Researcher: The target is a DUF2922 domain-containing protein from Clostridium, possibly just one domain of it. The site spans a helical face, a neighbouring strand and adjoining loops. Our binder is a nanobody, and both chains are numbered sequentially.

Target: MDTTQTIKLIFKSSEGEKVSMSINNAKENLKKDEISAAMDTVIEKNIFDTKYGNLVEKAGAQVIERNVTKYEMS

Starting nanobody: EVQLVESGGGLVQPGGSLRLSCTTSTSLDNFIFMGWYRQAPGKQRELVASIILGVLPHYADSMKGRFTISRDNARNTVFLEMNNLTTEDTAVYYCNAVRLLPDGRKADYWGQGTQVTVSS

A model of the two together, with the target as the first chain:
Amino acid sequence: MDTTQTIKLIFKSSEGEKVSMSINNAKENLKKDEISAAMDTVIEKNIFDTKYGNLVEKAGAQVIERNVTKYEMS
Amino acid sequence: EVQLVESGGGLVQPGGSLRLSCTTSTSLDNFIFMGWYRQAPGKQRELVASIILGVLPHYADSMKGRFTISRDNARNTVFLEMNNLTTEDTAVYYCNAVRLLPDGRKADYWGQGTQVTVSS
């Protein structure tokens, strides 16, 4: 069974628009507080300058887990 | 105490390339953020490139396509590959790392910097 995790980070911009970004192949067992702290860091360091202004607020996060089971038929 | 040590700076002609290294005293998995900043004379320190949660790279718009951030977990090292350099890239380059402490505070660590000089 192959398992992959994507973390979707959701921010609010200074103009009020929701802006999301995805972190593919994220480390397993990332905790909510680690995700939250990374989002705070993104805001505090003003890393992204979007067409809707800077990211100013955390709006949410999703951990998306994909599991693949493969069967060979022969 | 976490320590960051930069290396790989130097003098290079316009159009040239350099690879900077930042070696940490602890596993890279301990950091929620790692990045490269630079500060040119008379200017504020600015973000060049970063890795968020160990896997998501980000680049400042002016570095897009020219710079690549990467890491080698086995050697506790983060790299910045810089190509097609111009005189405007002349600066001291700093490695930065952020760790989430057990008490919930973020600890922000900086190296001493490595000088990059682009001059014809």

Modeller: All structures and binding changes here are computed, not measured. Initially, the binder's CDR1 lies against the target helix, CDR2 covers hydrophobic target residues including I23 and F48, and CDR3 pairs charges with target E44 and K45. Mutations are always in the binder, and each variant is compared with the template, the best design so far.

Researcher: Does the F33Y, K106R variant weaken or strengthen association with the target?

Modeller: It is predicted to strengthen it, and becomes the template. R106 keeps lysine's salt bridge to target E44, and its broader guanidinium group adds contact with D40 and a hydrogen bond to T41. Y33 still rests on target T41 and K45. Arginine's extra reach may help, but neither mutation is isolated.

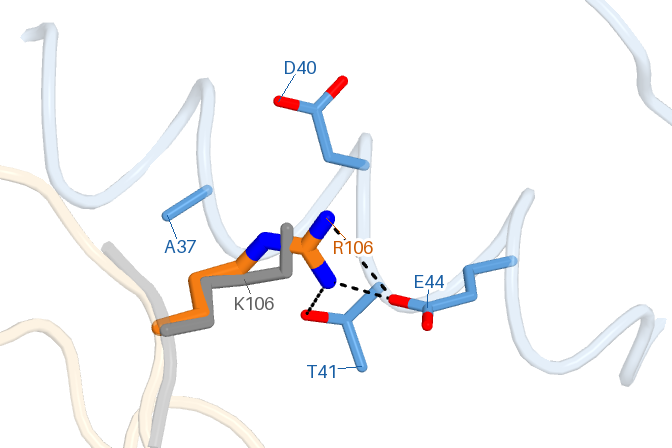
K106R beside target A37, D40, T41 and E44, with the old side chain gray, the new one orange and target residues blue. Each close-up shows one of several predicted models, with close polar atoms joined by dashes; the text counts only contacts that most of the models share.

Researcher: Suppose I introduce I32V and V55A. What happens to binding?

Modeller: Predicted binding increases, so both carry forward. V32 adds target E34 to its contacts with A37 and A38, while A55 only grazes the target strand. Binder L53 also reaches target I35. Smaller side chains may let these loops settle closer.

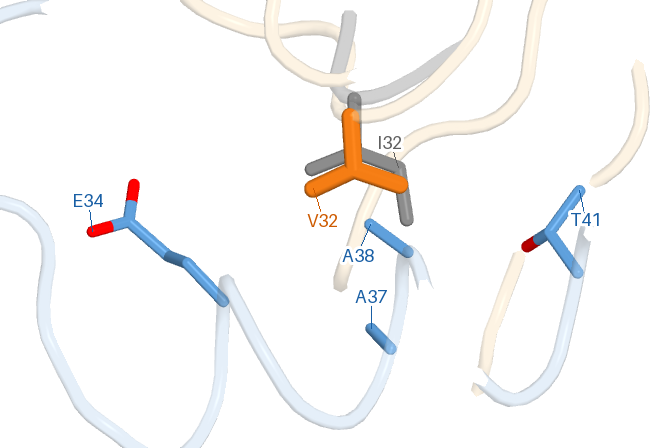
I32V with target E34, A37, A38 and T41.

Researcher: Verdict on D29I with L53V?

Modeller: Strongly detrimental in the prediction. Binder L53 fills a hydrophobic patch of target I23, L30, I35 and A38, whereas the shorter valine reaches only I23. That loss probably outweighs I29's new backbone hydrogen bond to target K27.

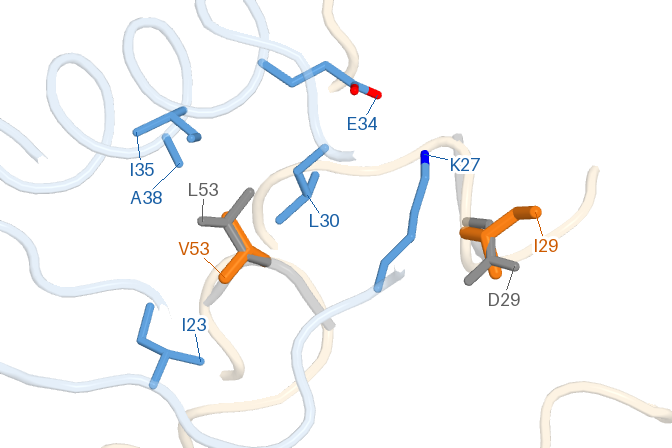
L53V and D29I with target I23, K27, L30, E34, I35 and A38.

Researcher: Does the I52V, H58Y, L100F variant hold onto the target as well as the template?

Modeller: No, it is expected to hold far less well. Y58 and F100 preserve their predecessors' contacts, but V52 keeps only target V42, losing I47 and F48. Binder V32 and L53 lose contacts too. Thinner hydrophobic packing is a plausible cause.

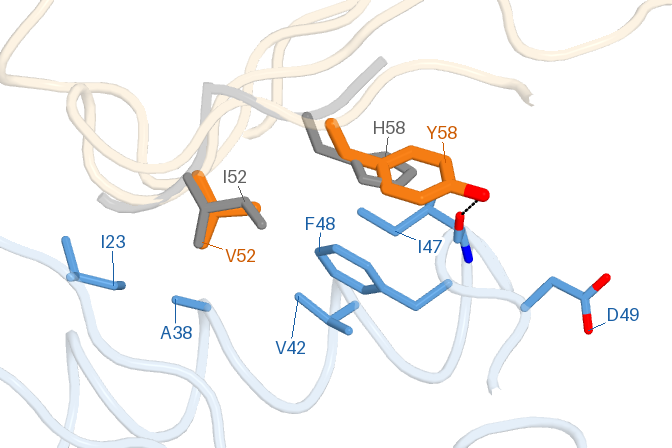
I52V and H58Y with target I23, A38, V42, I47, F48 and D49.

Researcher: Do V98E and R106K weaken or strengthen the association?

Modeller: They weaken it in the model. E98 gains a salt bridge to target K45, but sits near the like-charged E44, and binder D108 loses its own bridge to K45. One ion pair seems merely to replace another. K106 also gives up contact with target D40.

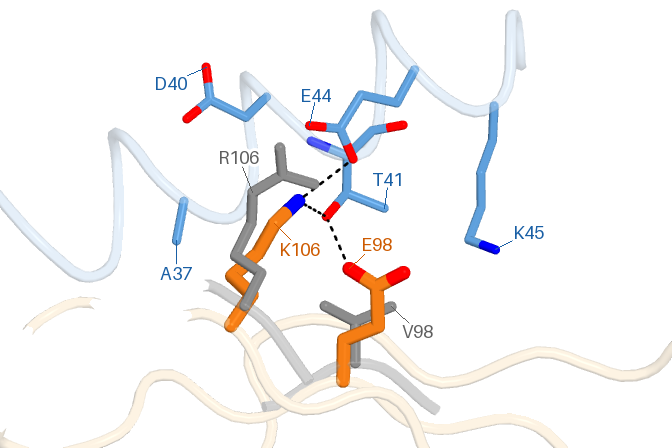
R106K and V98E with target A37, D40, T41, E44 and K45.

Researcher: If I introduce Y33F and R106P, what happens?

Modeller: Computed binding decreases. F33 retains tyrosine's contacts and adds target I47. Proline, however, has no lasting contact where arginine met target A37, D40 and E44, which looks the likelier cause.

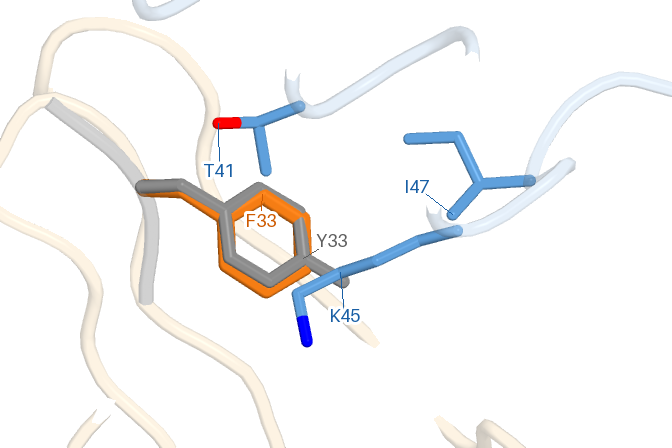
Y33F with target T41, K45 and I47.

Researcher: Verdict on V32I, Y33F and R106L?

Modeller: Predicted to be detrimental. I32 loses target E34, and F33 again reaches I47. The uncharged L106 cannot pair with target E44 and only brushes the helix, again suggesting that a positive charge belongs here.

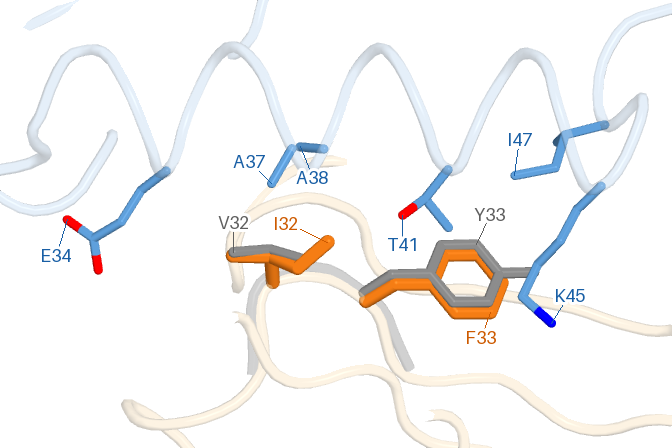
V32I and Y33F with target E34, A37, A38, T41, K45 and I47.

Researcher: Does the binder hold on as well with I52F, L56V and V98S?

Modeller: No, the prediction is far worse, with no reliable bound arrangement. In the template, these positions cover target V42, I47 and F48, then M21 and I23, then T41. Phenylalanine might crowd its space while the smaller residues leave gaps, but there are no dependable contacts to check.

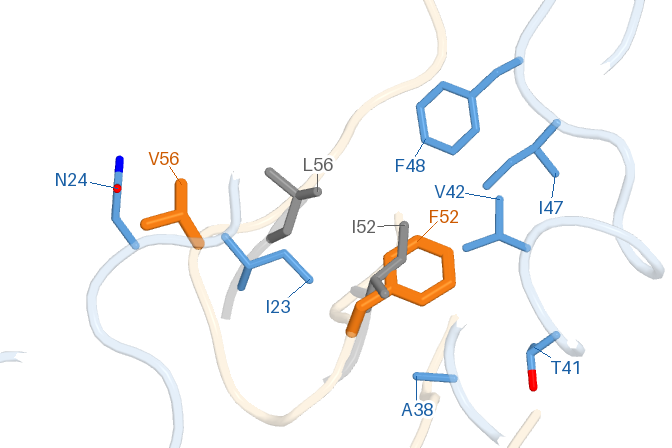
I52F and L56V with target I23, N24, A38, T41, V42, I47 and F48.

Researcher: Does the S50T, P57L, A107G variant weaken or strengthen the association?

Modeller: The model has it strengthening, making this the new template. The contacts explain little: T50 skims target I47 as serine does, and positions 57 and 107 make no persistent contact before or after. Binder R106 recovers a hydrogen bond to target T41, while binder I52 loses target I47. Removing proline and adding glycine may let the loops adjust.

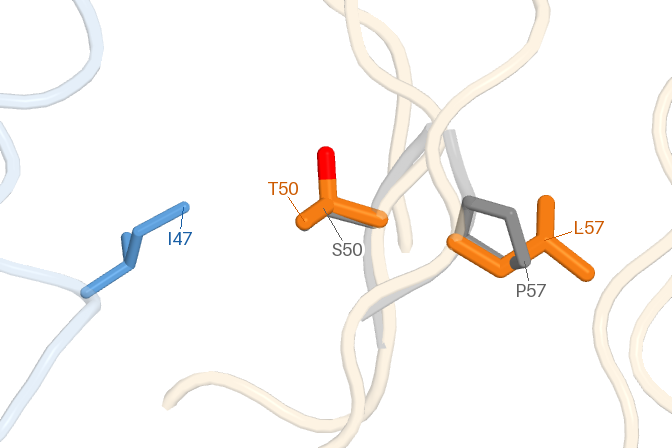
S50T and P57L with target I47.

Researcher: Say I introduce Y33Q and V98S. What happens to binding?

Modeller: It is predicted to decrease. In this template Y33 touches target T41, K45 and I47, and glutamine misses I47. Serine largely loses valine's packing on target T41, and binder R106 loses its hydrogen bond there. This stretch of helix seems to prefer nonpolar cover.

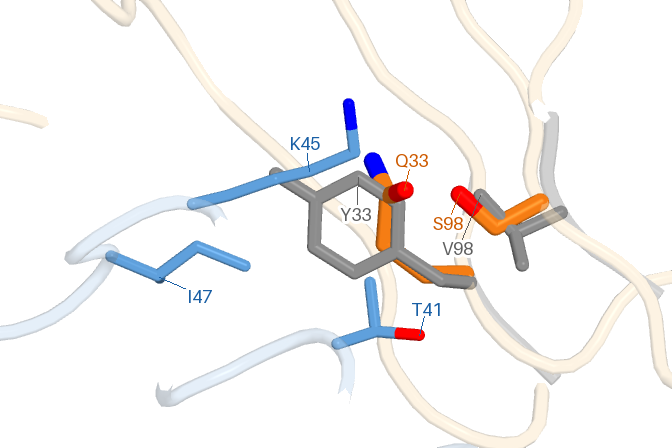
Y33Q and V98S with target T41, K45 and I47.

Researcher: Verdict on L53F with V98N?

Modeller: Very detrimental, as modelled. F53 keeps leucine's contacts and adds target I7 and E34, while N98 adds a hydrogen bond to T41. Yet binder I52 loses target V42, and binder D29 stops packing on K27. The ring may displace its neighbours, so touching more residues need not mean fitting better.

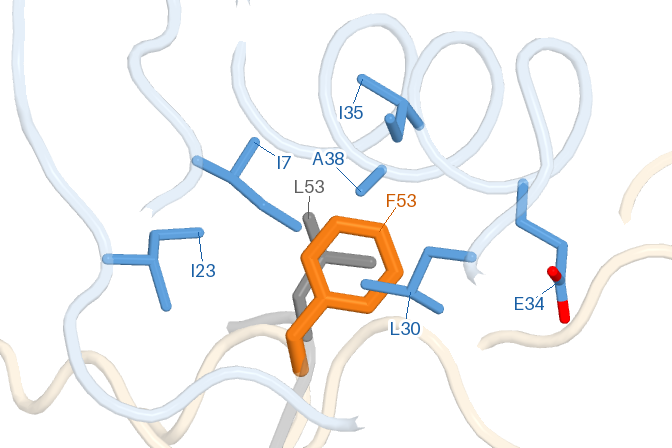
L53F with target I7, I23, L30, E34, I35 and A38.

Researcher: Does the D29N, N96S, L100E variant hold on as well?

Modeller: No, its predicted hold is weaker. N29 behaves like aspartate, but the shorter S96 loses the hydrogen bond to target K45. E100 abandons leucine's packing on target E34 and A37 and puts negative charge beside D33, where repulsion is likely.

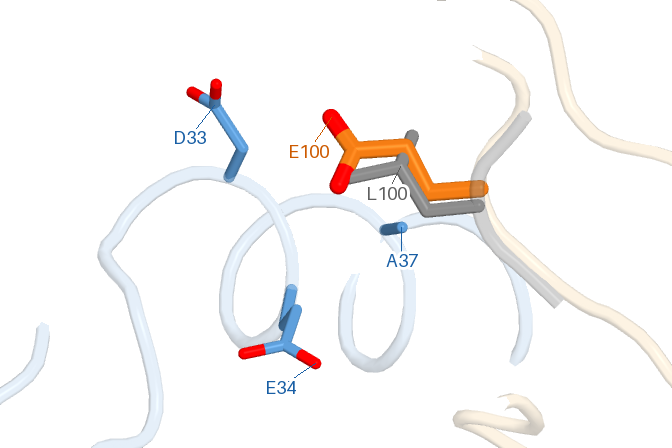
L100E with target D33, E34 and A37.

Researcher: Do Y33N, L53I and L56I weaken or strengthen the association?

Modeller: They weaken it greatly in the prediction. N33 keeps only target T41, and binder N96 loses its bond to K45. I56 preserves leucine's contacts, but I53 loses target I23. Isoleucine is leucine's size yet branches nearer the backbone, so shape may matter at 53.

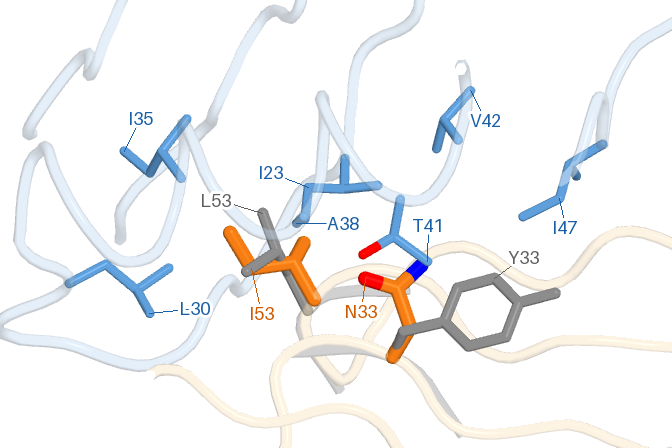
L53I and Y33N with target I23, L30, I35, A38, T41, V42 and I47.

Researcher: What happens to binding if I introduce Y33H and D108I?

Modeller: Expected binding falls sharply. H33 misses target I47, I108 cannot form aspartate's salt bridge to target K45, and binder V98 comes off T41. Leaving that lysine without its acidic partner is probably costly.

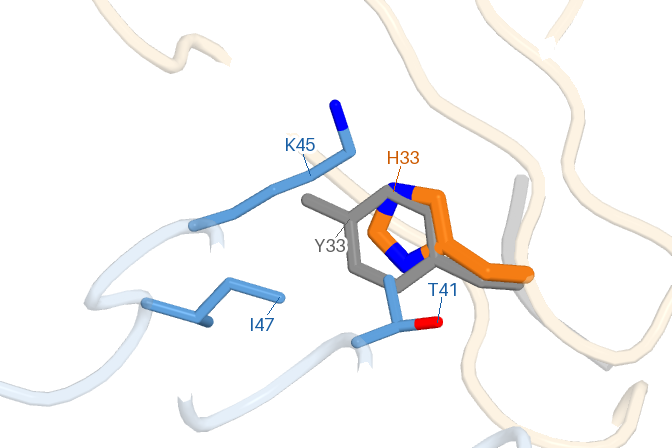
Y33H with target T41, K45 and I47.

Researcher: Verdict on Y33H, L56P and L100I?

Modeller: Heavily detrimental, by prediction. I100 matches leucine's contacts, and H33 again misses target I47. P56 leaves target M21 and I23, and CDR2's contacts rearrange, with binder H58 losing its hydrogen bond to the backbone of target I47. Proline may distort the loop.

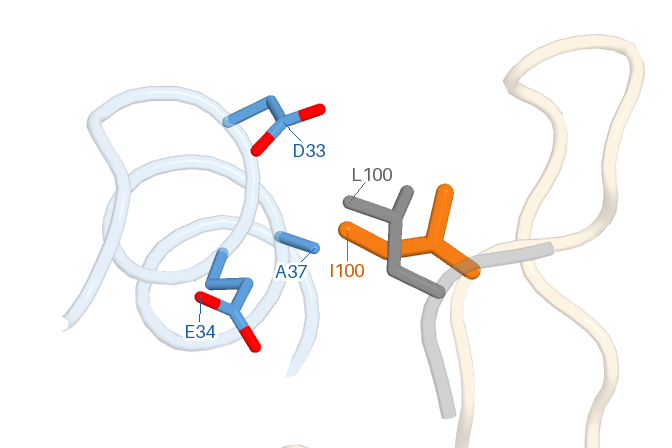
L100I with target D33, E34 and A37.

Researcher: Does the Y33A, A55D variant hold on as well?

Modeller: No, it is computed to hold less well. D55 gains hydrogen bonds to target N25 and the N24 backbone. But A33 touches only target T41, and other binder contacts with target I35 and K45 disappear. Losing the ring may cost more than the new bonds repay.

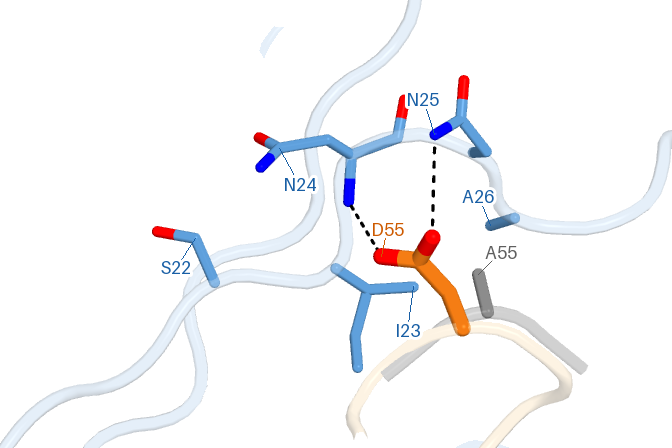
A55D with target S22, I23, N24, N25 and A26.

Researcher: Which design is best overall?

Modeller: The template carrying I32V, F33Y, S50T, V55A, P57L, K106R and A107G. It is predicted to bind far better than the start, with a confidently modelled interface.

Final nanobody: EVQLVESGGGLVQPGGSLRLSCTTSTSLDNFVYMGWYRQAPGKQRELVATIILGALLHYADSMKGRFTISRDNARNTVFLEMNNLTTEDTAVYYCNAVRLLPDGRRGDYWGQGTQVTVSS

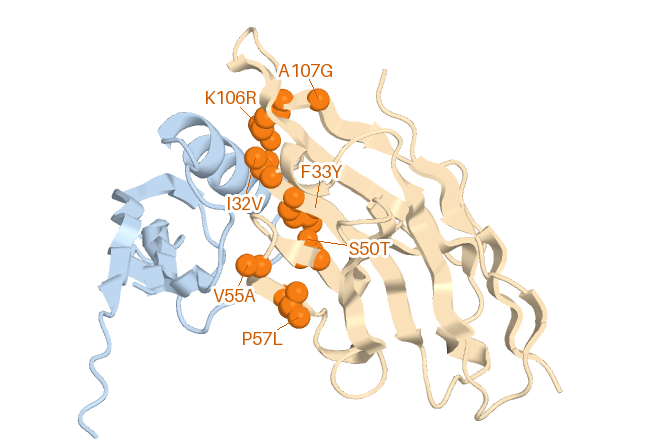
The final complex, target pale blue and binder pale orange, with side chains that differ from the start as orange spheres.

Researcher: So what does this target want from a binder?

Modeller: The predictions favor well-fitted hydrophobic side chains in CDR2: I52 against target V42 and F48, L53 in the patch formed by I23, L30, I35 and A38, and L56 over M21 and I23. Binder H58 adds a hydrogen bond to the backbone of target I47. Along the helix, they favor a large aromatic at binder position 33 and aliphatic V32, V98 and L100. Polar partners complete the interface: binder R106 for target E44, and binder N96 and D108 for target K45.

They disfavor shrinking or enlarging 52 and 53, proline at 56, small or polar replacements for the ring at 33, acids at 98 or 100, and removing the charge at 106 or 108. Because every variant combines mutations, each preference remains an inference.